# Minibinder mutations against a Streptococcus integral membrane protein

The target is an integral membrane protein from Streptococcus, possibly one domain of it.

Target sequence: MSQIDLQKLTKKNQEFIHIATQQFLKDGKTDAEIKAVFEEVLPKILEEQAKGTTARSLYGAPTHWAHSFTVKEQYEKSIQKKMMIQNS

Starting binder: MSLLEKYVKKIMSAKNSKEFLDRLFDSYEEVEENGEEVKGLSEEEKEAILDIFMKMLSEFLNAVDEKEKQQQ

This is the structural model for those sequences.
């Protein structure tokens, strides 16, 4: 069970996370969905910040990066609906 | 009363998760954008307040499974 601790982030990475979370909320993500994303990505962000690499450098603009999770979800759902229609 | 205490009280009085997050991020943005010029914070005070907001977000996210039963 991972434990999220955003205080471990550098100030630049905290800013990235803040903006990304605002974008997640704008896109309609629930707190559980946001938690799941951060549990997935924080280990990589922490690993890279120890090397001096920012999350912005890794992933680009935080709004675009955060929104991409919604775009990926919508694409996957559309493929799933297409497969269901084909199988019925 | 300190500026930090005012923000924390406002955020913690939220009635649900959405209101909590909305207030948290509005407060974060206000301090980040206006903390020095409008609120008179030093750079160090601004960063300390923003750090506390990140702690509050961390604690909120860590409690999500338990909060979904209580709507707080």

All structures and outcomes here are computed predictions, and real binding may differ.

## Trial 1: p.Asp22Glu

The prediction for p.Asp22Glu: probably a neutral change. Neither acid at this position on binder helix 2 makes steady contact with the target, so the extra length has nothing to act on. The starting design stays.

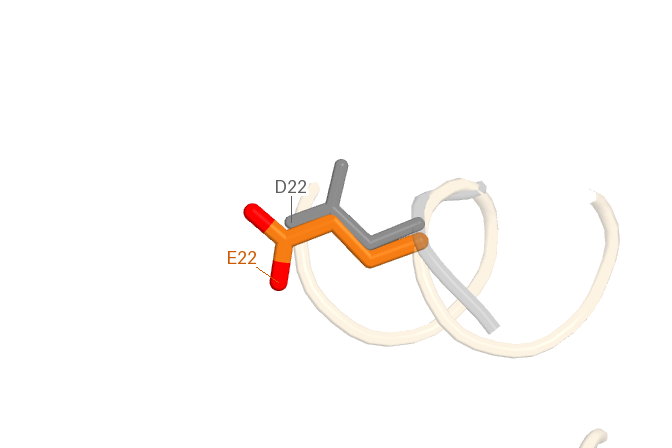
Binder p.Asp22Glu, with the old side chain gray and the new one orange; target residues, blue in close-ups, are too distant to appear here. Here and below, any dashes link polar atoms that lie close in one sampled model; the text counts only contacts that most of the models share.

## Trial 2: p.Glu29Asp

Judged against the starting design, p.Glu29Asp confers no predicted change in binding. Binder Glu29, on helix 2, only grazes target His18 and Gln22. The shorter Asp hydrogen-bonds to His18, but the bond brings no clear gain and the mutation is not kept.

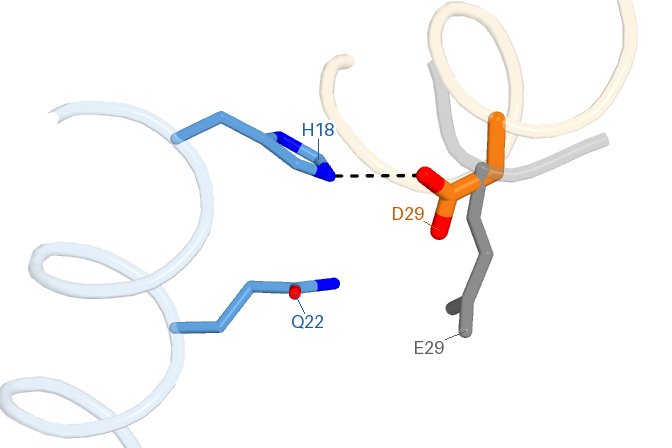
Binder p.Glu29Asp beside target His18 and Gln22.

## Trial 3: p.Glu29Leu + p.Ser58Asp

In the modelled complex, p.Glu29Leu + p.Ser58Asp binds far less favorably than the starting design, with no reliable pose. Binder Ser58, on helix 3, normally sits against target Ile4 and hydrogen-bonds to the Leu6 backbone. A charged Asp may fit poorly there, although Leu29 could also contribute by putting a nonpolar group near polar target residues. Both are dropped.

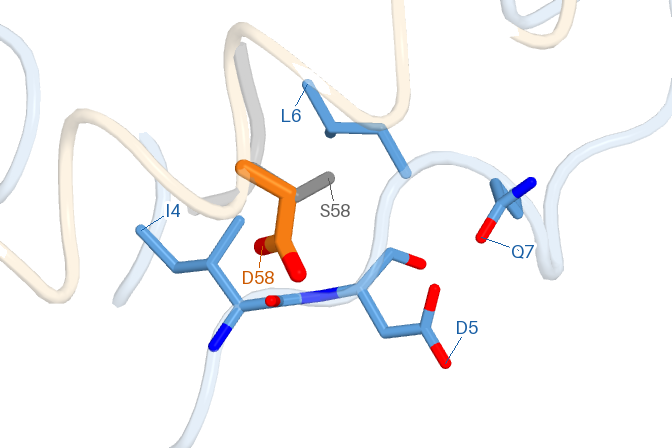
Binder p.Ser58Asp overlaid on the earlier pose, with target Ile4, Asp5, Leu6 and Gln7.

## Trial 4: p.Ser58Trp

With p.Ser58Trp, the binder is predicted to bind much less readily, and its placement becomes uncertain. This trial isolates position 58. The bulky indole lacks the hydroxyl that reaches the target Leu6 backbone and probably cannot fit beside Ile4. Ser58 stays.

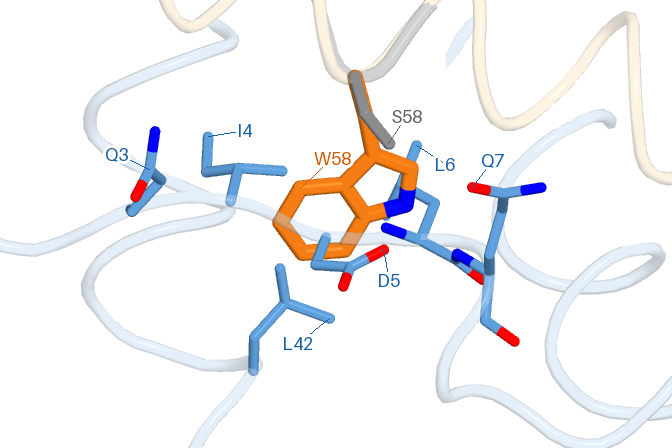
Binder p.Ser58Trp overlaid on the earlier pose, with target Gln3 through Gln7 and Leu42.

## Trial 5: p.Leu61Ala

The predicted affinity of p.Leu61Ala comes out far behind that of the starting design, with no dependable pose. Binder Leu61, on helix 3, packs against target Ile4, Lys35 and Phe38, linking the N-terminal loop to a helical surface. Ala probably leaves this largely hydrophobic site unfilled, so Leu61 stays.

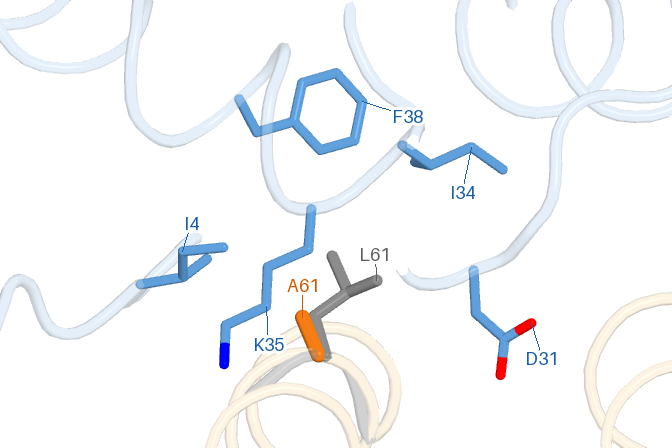
Binder p.Leu61Ala overlaid on the earlier pose, with target Ile4, Asp31, Ile34, Lys35 and Phe38.

## Trial 6: p.Glu68Asp

Predicted affinity following p.Glu68Asp is maintained. Binder Glu68, late in helix 3, just brushes target Ala32, and the shorter Asp has no lasting contact. That touch appears dispensable, and the starting design stays.

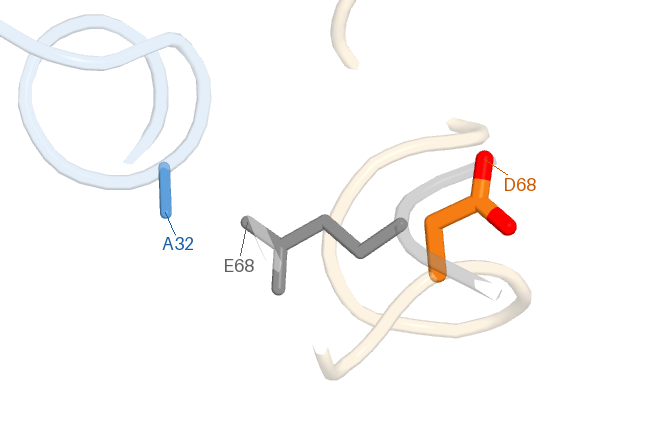
Binder p.Glu68Asp near target Ala32.

## Trial 7: p.Phe25Leu

The prediction for p.Phe25Leu: probably a much better binder. Binder Phe25, on helix 2, lies against target His18, Thr21, Gln22 and Leu25. Leu keeps these contacts except the one with target Leu25, so added contact does not explain the gain. A smaller, more flexible hydrophobic side chain may sit more comfortably on this helix face. The variant becomes the best design so far.

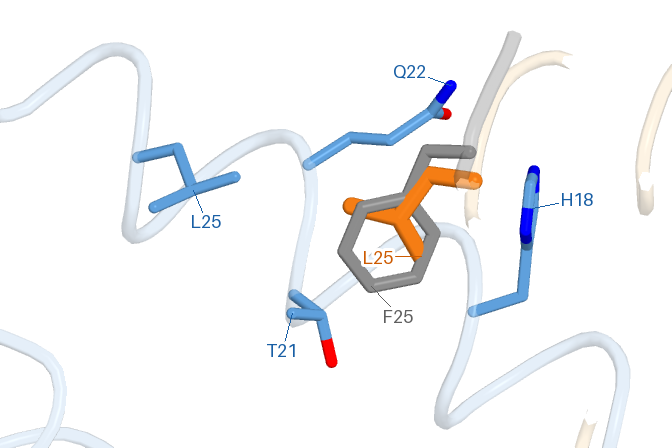
Binder p.Phe25Leu against target His18, Thr21, Gln22 and Leu25.

## Trial 8: p.Lys55Leu

Judged against the best design so far, p.Lys55Leu confers greatly diminished binding in the model. Binder Lys55, on helix 3, rests on target Gln7, whereas Leu finds no steady partner. The pose shifts, and binder Glu32 loses its packing on target Glu15. Leu may lack the reach or polarity this spot needs, and it is discarded.

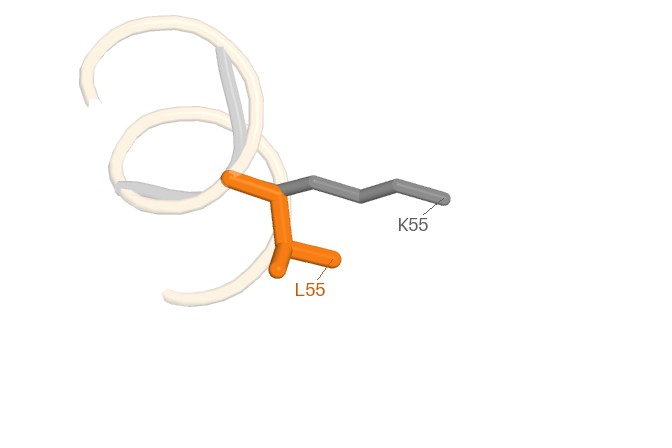
Binder p.Lys55Leu with the old binder overlaid on the new pose and no target residue near enough to draw.

## Trial 9: p.Met54Ser + p.Val64Gln

In the modelled complex, p.Met54Ser + p.Val64Gln binds far less favorably than the best design so far and has no reliable pose. On binder helix 3, Met54 packs against target Leu6 and Gln14, and Val64 against Asp31 and Ala32. Both mutations make a nonpolar contact polar, so either could be responsible. Neither is kept.

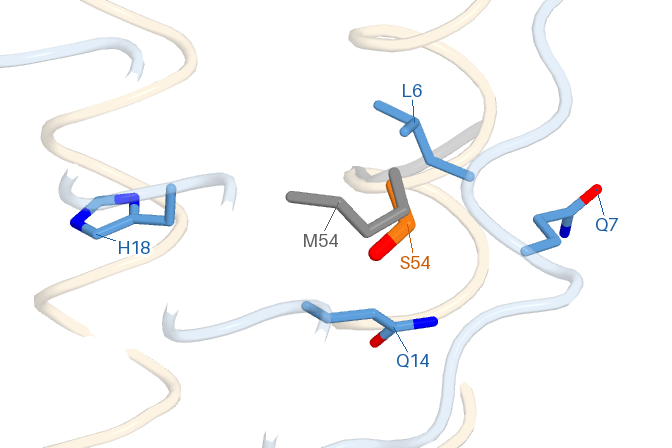
Binder p.Met54Ser overlaid on the earlier pose, with target Leu6, Gln7, Gln14 and His18.

## Trial 10: p.Lys55Glu

With p.Lys55Glu, the binder is expected to bind much less readily, and the model cannot place it with confidence. Glu and Leu both lack the length and positive charge of Lys, so either property may matter. The packing on target Gln7 does not by itself explain so large a loss. Lys55 stays.

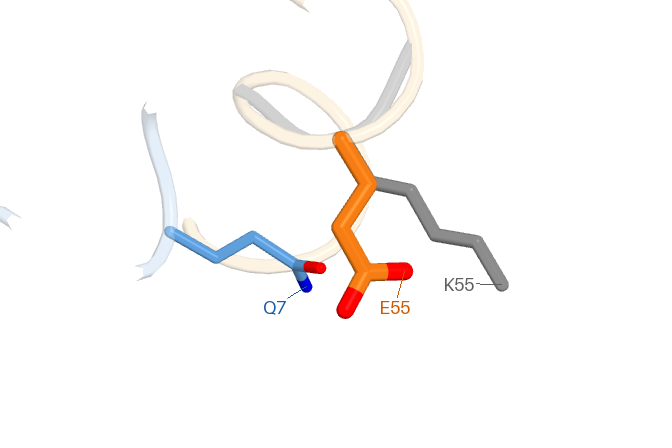
Binder p.Lys55Glu overlaid on the earlier pose, beside target Gln7.

## Trial 11: p.Ser58Thr + p.Asn62Tyr

The predicted affinity of p.Ser58Thr + p.Asn62Tyr comes out far behind that of the best design so far, with no trustworthy pose. Binder Asn62, a helical turn beyond Ser58, packs on target Gln3 and Ile4 and hydrogen-bonds to the Ile4 backbone. Thr keeps a hydroxyl but adds a methyl, while Tyr replaces a compact amide with a ring. Either may crowd the target backbone, and both are dropped.

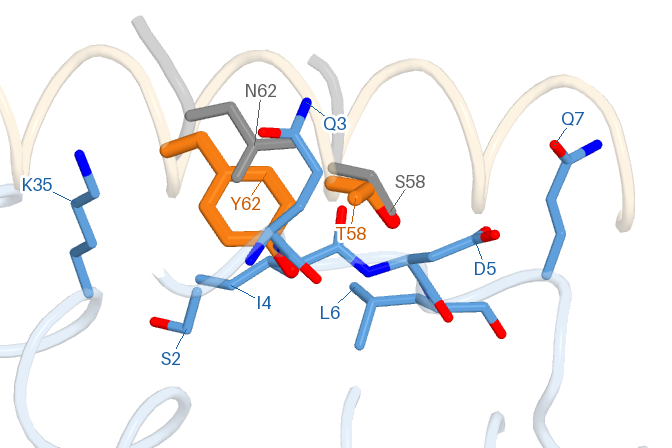
Binder p.Ser58Thr + p.Asn62Tyr overlaid on the earlier pose, with target Ser2 through Gln7 and Lys35.

## Trial 12: p.Glu68Asp

Predicted affinity following p.Glu68Asp, now on the Leu25 background, is maintained. Binder Glu68 packs on target Ala32 here, and Asp gives up that contact. A backbone hydrogen bond between binder Asp51 and target Gln7 also disappears, without evident cost. The mutation is not carried forward.

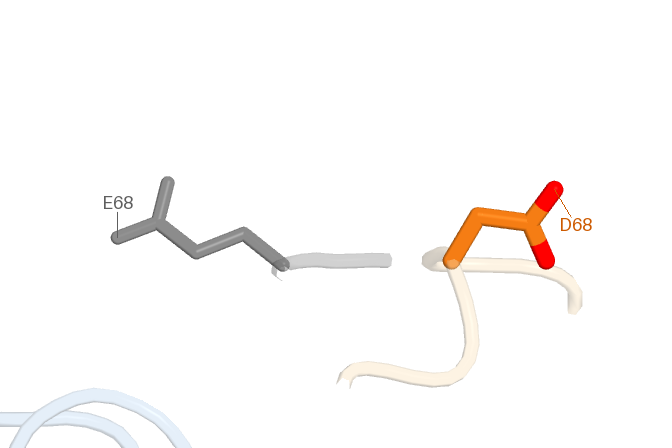
Binder p.Glu68Asp with the old binder overlaid on the new pose and no target residue within drawing range.

## Trial 13: p.Glu66Tyr

The prediction for p.Glu66Tyr: probably a neutral change. Binder Glu66, on helix 3, scarcely reaches target Met1. Tyr packs on target Ala32 and Lys35 and hydrogen-bonds to Glu39, yet these new contacts bring no clear benefit, perhaps because they lie at the edge of the interface. Glu66 stays.

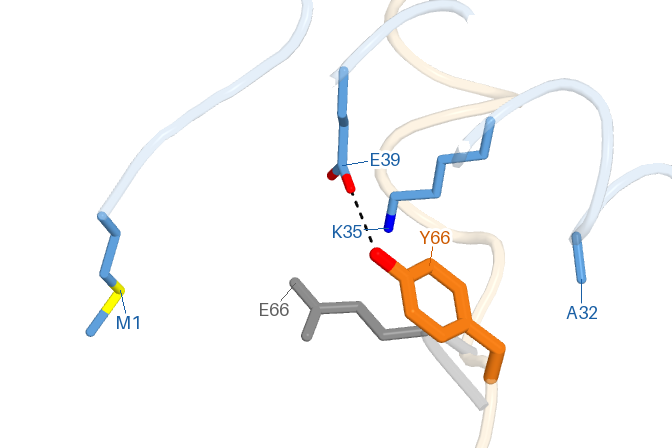
Binder p.Glu66Tyr with target Met1, Ala32, Lys35 and Glu39.

## Trial 14: p.Met54His + p.Gln72Asn

Judged against the best design so far, p.Met54His + p.Gln72Asn confers sharply diminished predicted binding and leaves the pose unresolved. Binder Gln72, the last residue, has no steady target contact. Suspicion therefore falls on position 54, where a rigid polar ring replaces the flexible Met against target Leu6 and Gln14, although the pair does not prove it. Both are dropped.

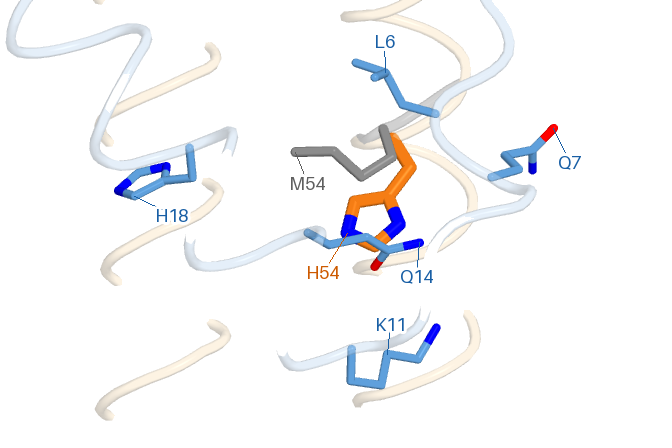
Binder p.Met54His overlaid on the earlier pose, with target Leu6, Gln7, Lys11, Gln14 and His18.

## Trial 15: p.Leu57Ala + p.Val64Ile

In the modelled complex, p.Leu57Ala + p.Val64Ile binds far less favorably than the best design so far, without a credible pose. Binder Leu57, on helix 3, covers target Leu6, which Ala probably cannot do. Ile64 adds bulk where Val meets target Asp31 and Ala32. A cavity, crowding or both could explain the loss, and neither mutation is kept.

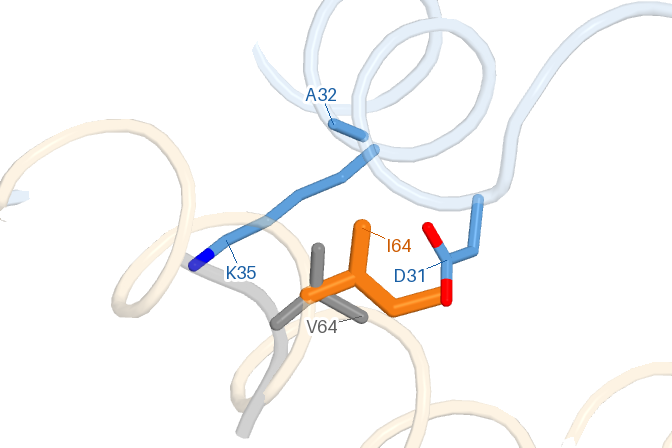
Binder p.Val64Ile overlaid on the earlier pose, with target Asp31, Ala32 and Lys35.

## Trial 16: p.Leu25Phe + p.Glu32Gln

With p.Leu25Phe + p.Glu32Gln, the binder is predicted to bind less readily. On binder helix 2, Gln32 replaces a like-charge approach to target Glu15 with a hydrogen bond, which looks helpful. Restored Phe25 regains its contact with target Leu25, but trial 7 suggests that the ring is the costly part. The effect of Gln32 alone is unknown, and the pair is dropped.

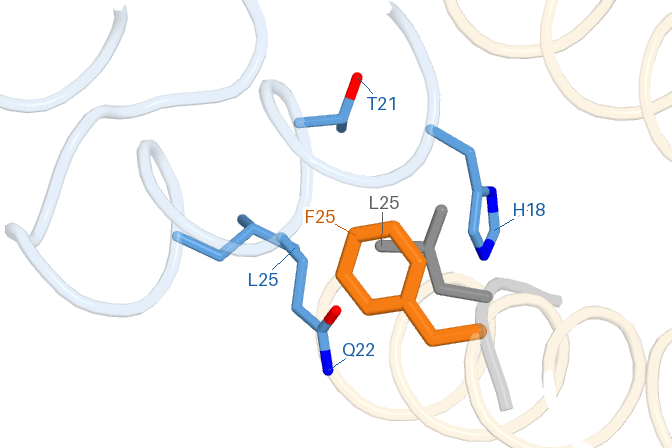
Binder p.Leu25Phe against target His18, Thr21, Gln22 and Leu25.

## Trial 17: p.Met54Gln

The predicted affinity of p.Met54Gln comes out far behind that of the best design so far, again with no reliable pose. This trial isolates binder position 54. Gln is close to Met in size but ends in a polar amide. Like the Ser and His variants, it suggests that packing on target Leu6 and Gln14 needs a nonpolar side chain. Met54 stays.

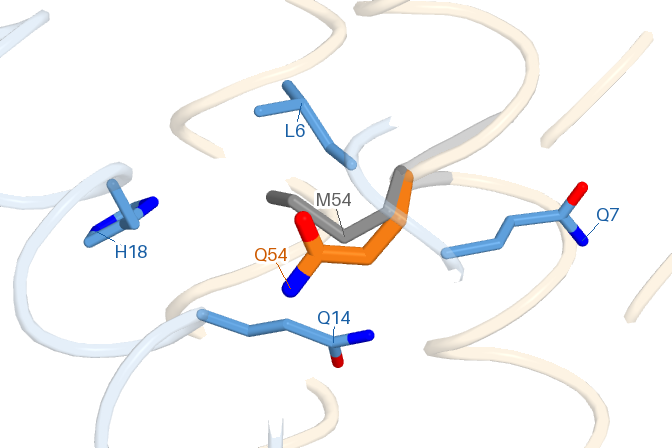
Binder p.Met54Gln overlaid on the earlier pose, with target Leu6, Gln7, Gln14 and His18.

## Trial 18: p.Glu29Asp + p.Glu32Lys

Predicted affinity following p.Glu29Asp + p.Glu32Lys increases over the best design so far. Binder Glu29 hydrogen-bonds to target Gln22 on this background, and Asp reaches both Gln22 and His18. Lys32 makes only faint contact with target Glu15 but removes the pairing of negative charges. Binder Leu25 also picks up target Leu25.

Asp29 alone is neutral in trial 2, which points toward charge relief, but the background differs and neither mutation can take sole credit. Both are carried forward.

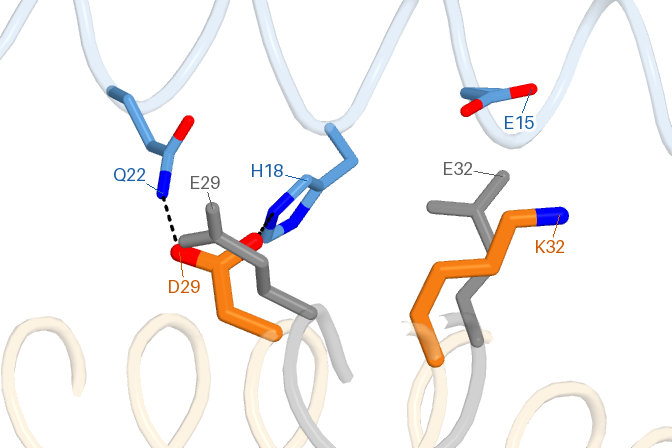
Binder p.Glu29Asp + p.Glu32Lys with target Glu15, His18 and Gln22.

## Trial 19: p.Lys67Arg

The prediction for p.Lys67Arg: probably a better binder than the best design so far. Binder Lys67, on helix 3, has no steady partner, whereas Arg forms a salt bridge with target Asp31, plausibly through its longer reach and broad guanidinium group.

Nearby contacts rearrange and may contribute. Binder Ser17 and Leu61 now pack on target Asp31 as Phe60 leaves it. Binder Asp65 gains a salt bridge with target Lys35, while Asn62 and Val64 lose backbone hydrogen bonds to that lysine. Arg67 is kept.

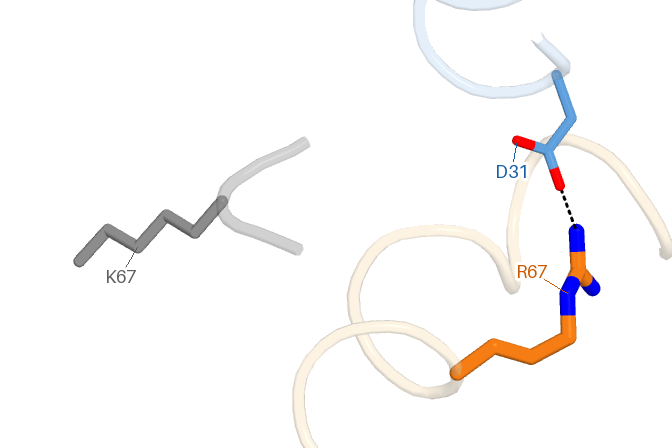
Binder p.Lys67Arg beside target Asp31, with the old binder overlaid on the new pose.

## The final design

The best design overall carries p.Phe25Leu + p.Glu29Asp + p.Glu32Lys + p.Lys67Arg. It is predicted to bind far better than the start, with a confidently modelled interface in which binder Lys32 now forms a salt bridge with target Glu15.

Final binder: MSLLEKYVKKIMSAKNSKEFLDRLLDSYDEVKENGEEVKGLSEEEKEAILDIFMKMLSEFLNAVDEREKQQQ

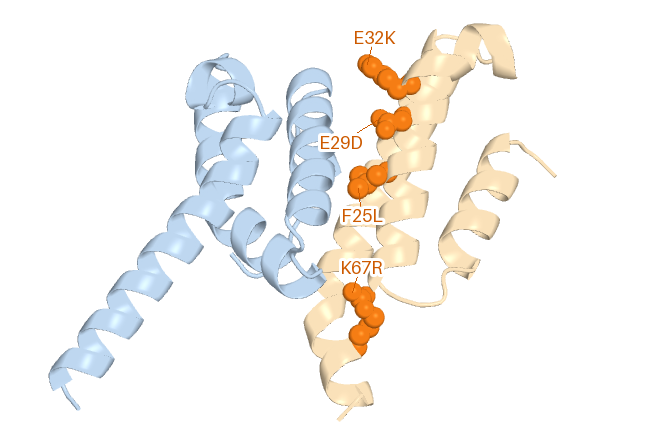
The final complex, with the target pale blue, the binder pale orange and the side chains that differ from the start as orange spheres.

## What this target wants from a binder

The predictions favor a nonpolar core on binder helix 3: Met54 and Leu57 over target Leu6, Leu61 against Ile4, Ile34 and Phe38, and Val64 by Ala32. Compact polar Ser58 and Asn62 bond to the target's N-terminal backbone, and Lys55 rests on Gln7. The evidence is firmest at positions 54, 55, 58 and 61, since 57, 62 and 64 change only in paired mutations.

On binder helix 2, they favor Leu over Phe at position 25, facing target His18, Thr21 and Gln22, along with the combination of Asp29 for hydrogen bonding and Lys32 opposite target Glu15. Complementary charges line the rest of the interface, with binder Arg67 meeting target Asp31. Binder Glu47 and Asp65, both untested, meet target Lys11 and Lys35.

The changes to avoid are a polar residue at binder position 54, Leu or Glu at 55, bulk at 58 and a shortened side chain at 61. The substitutions tried at 22, 66 and 68 make little predicted difference, even where they add contacts.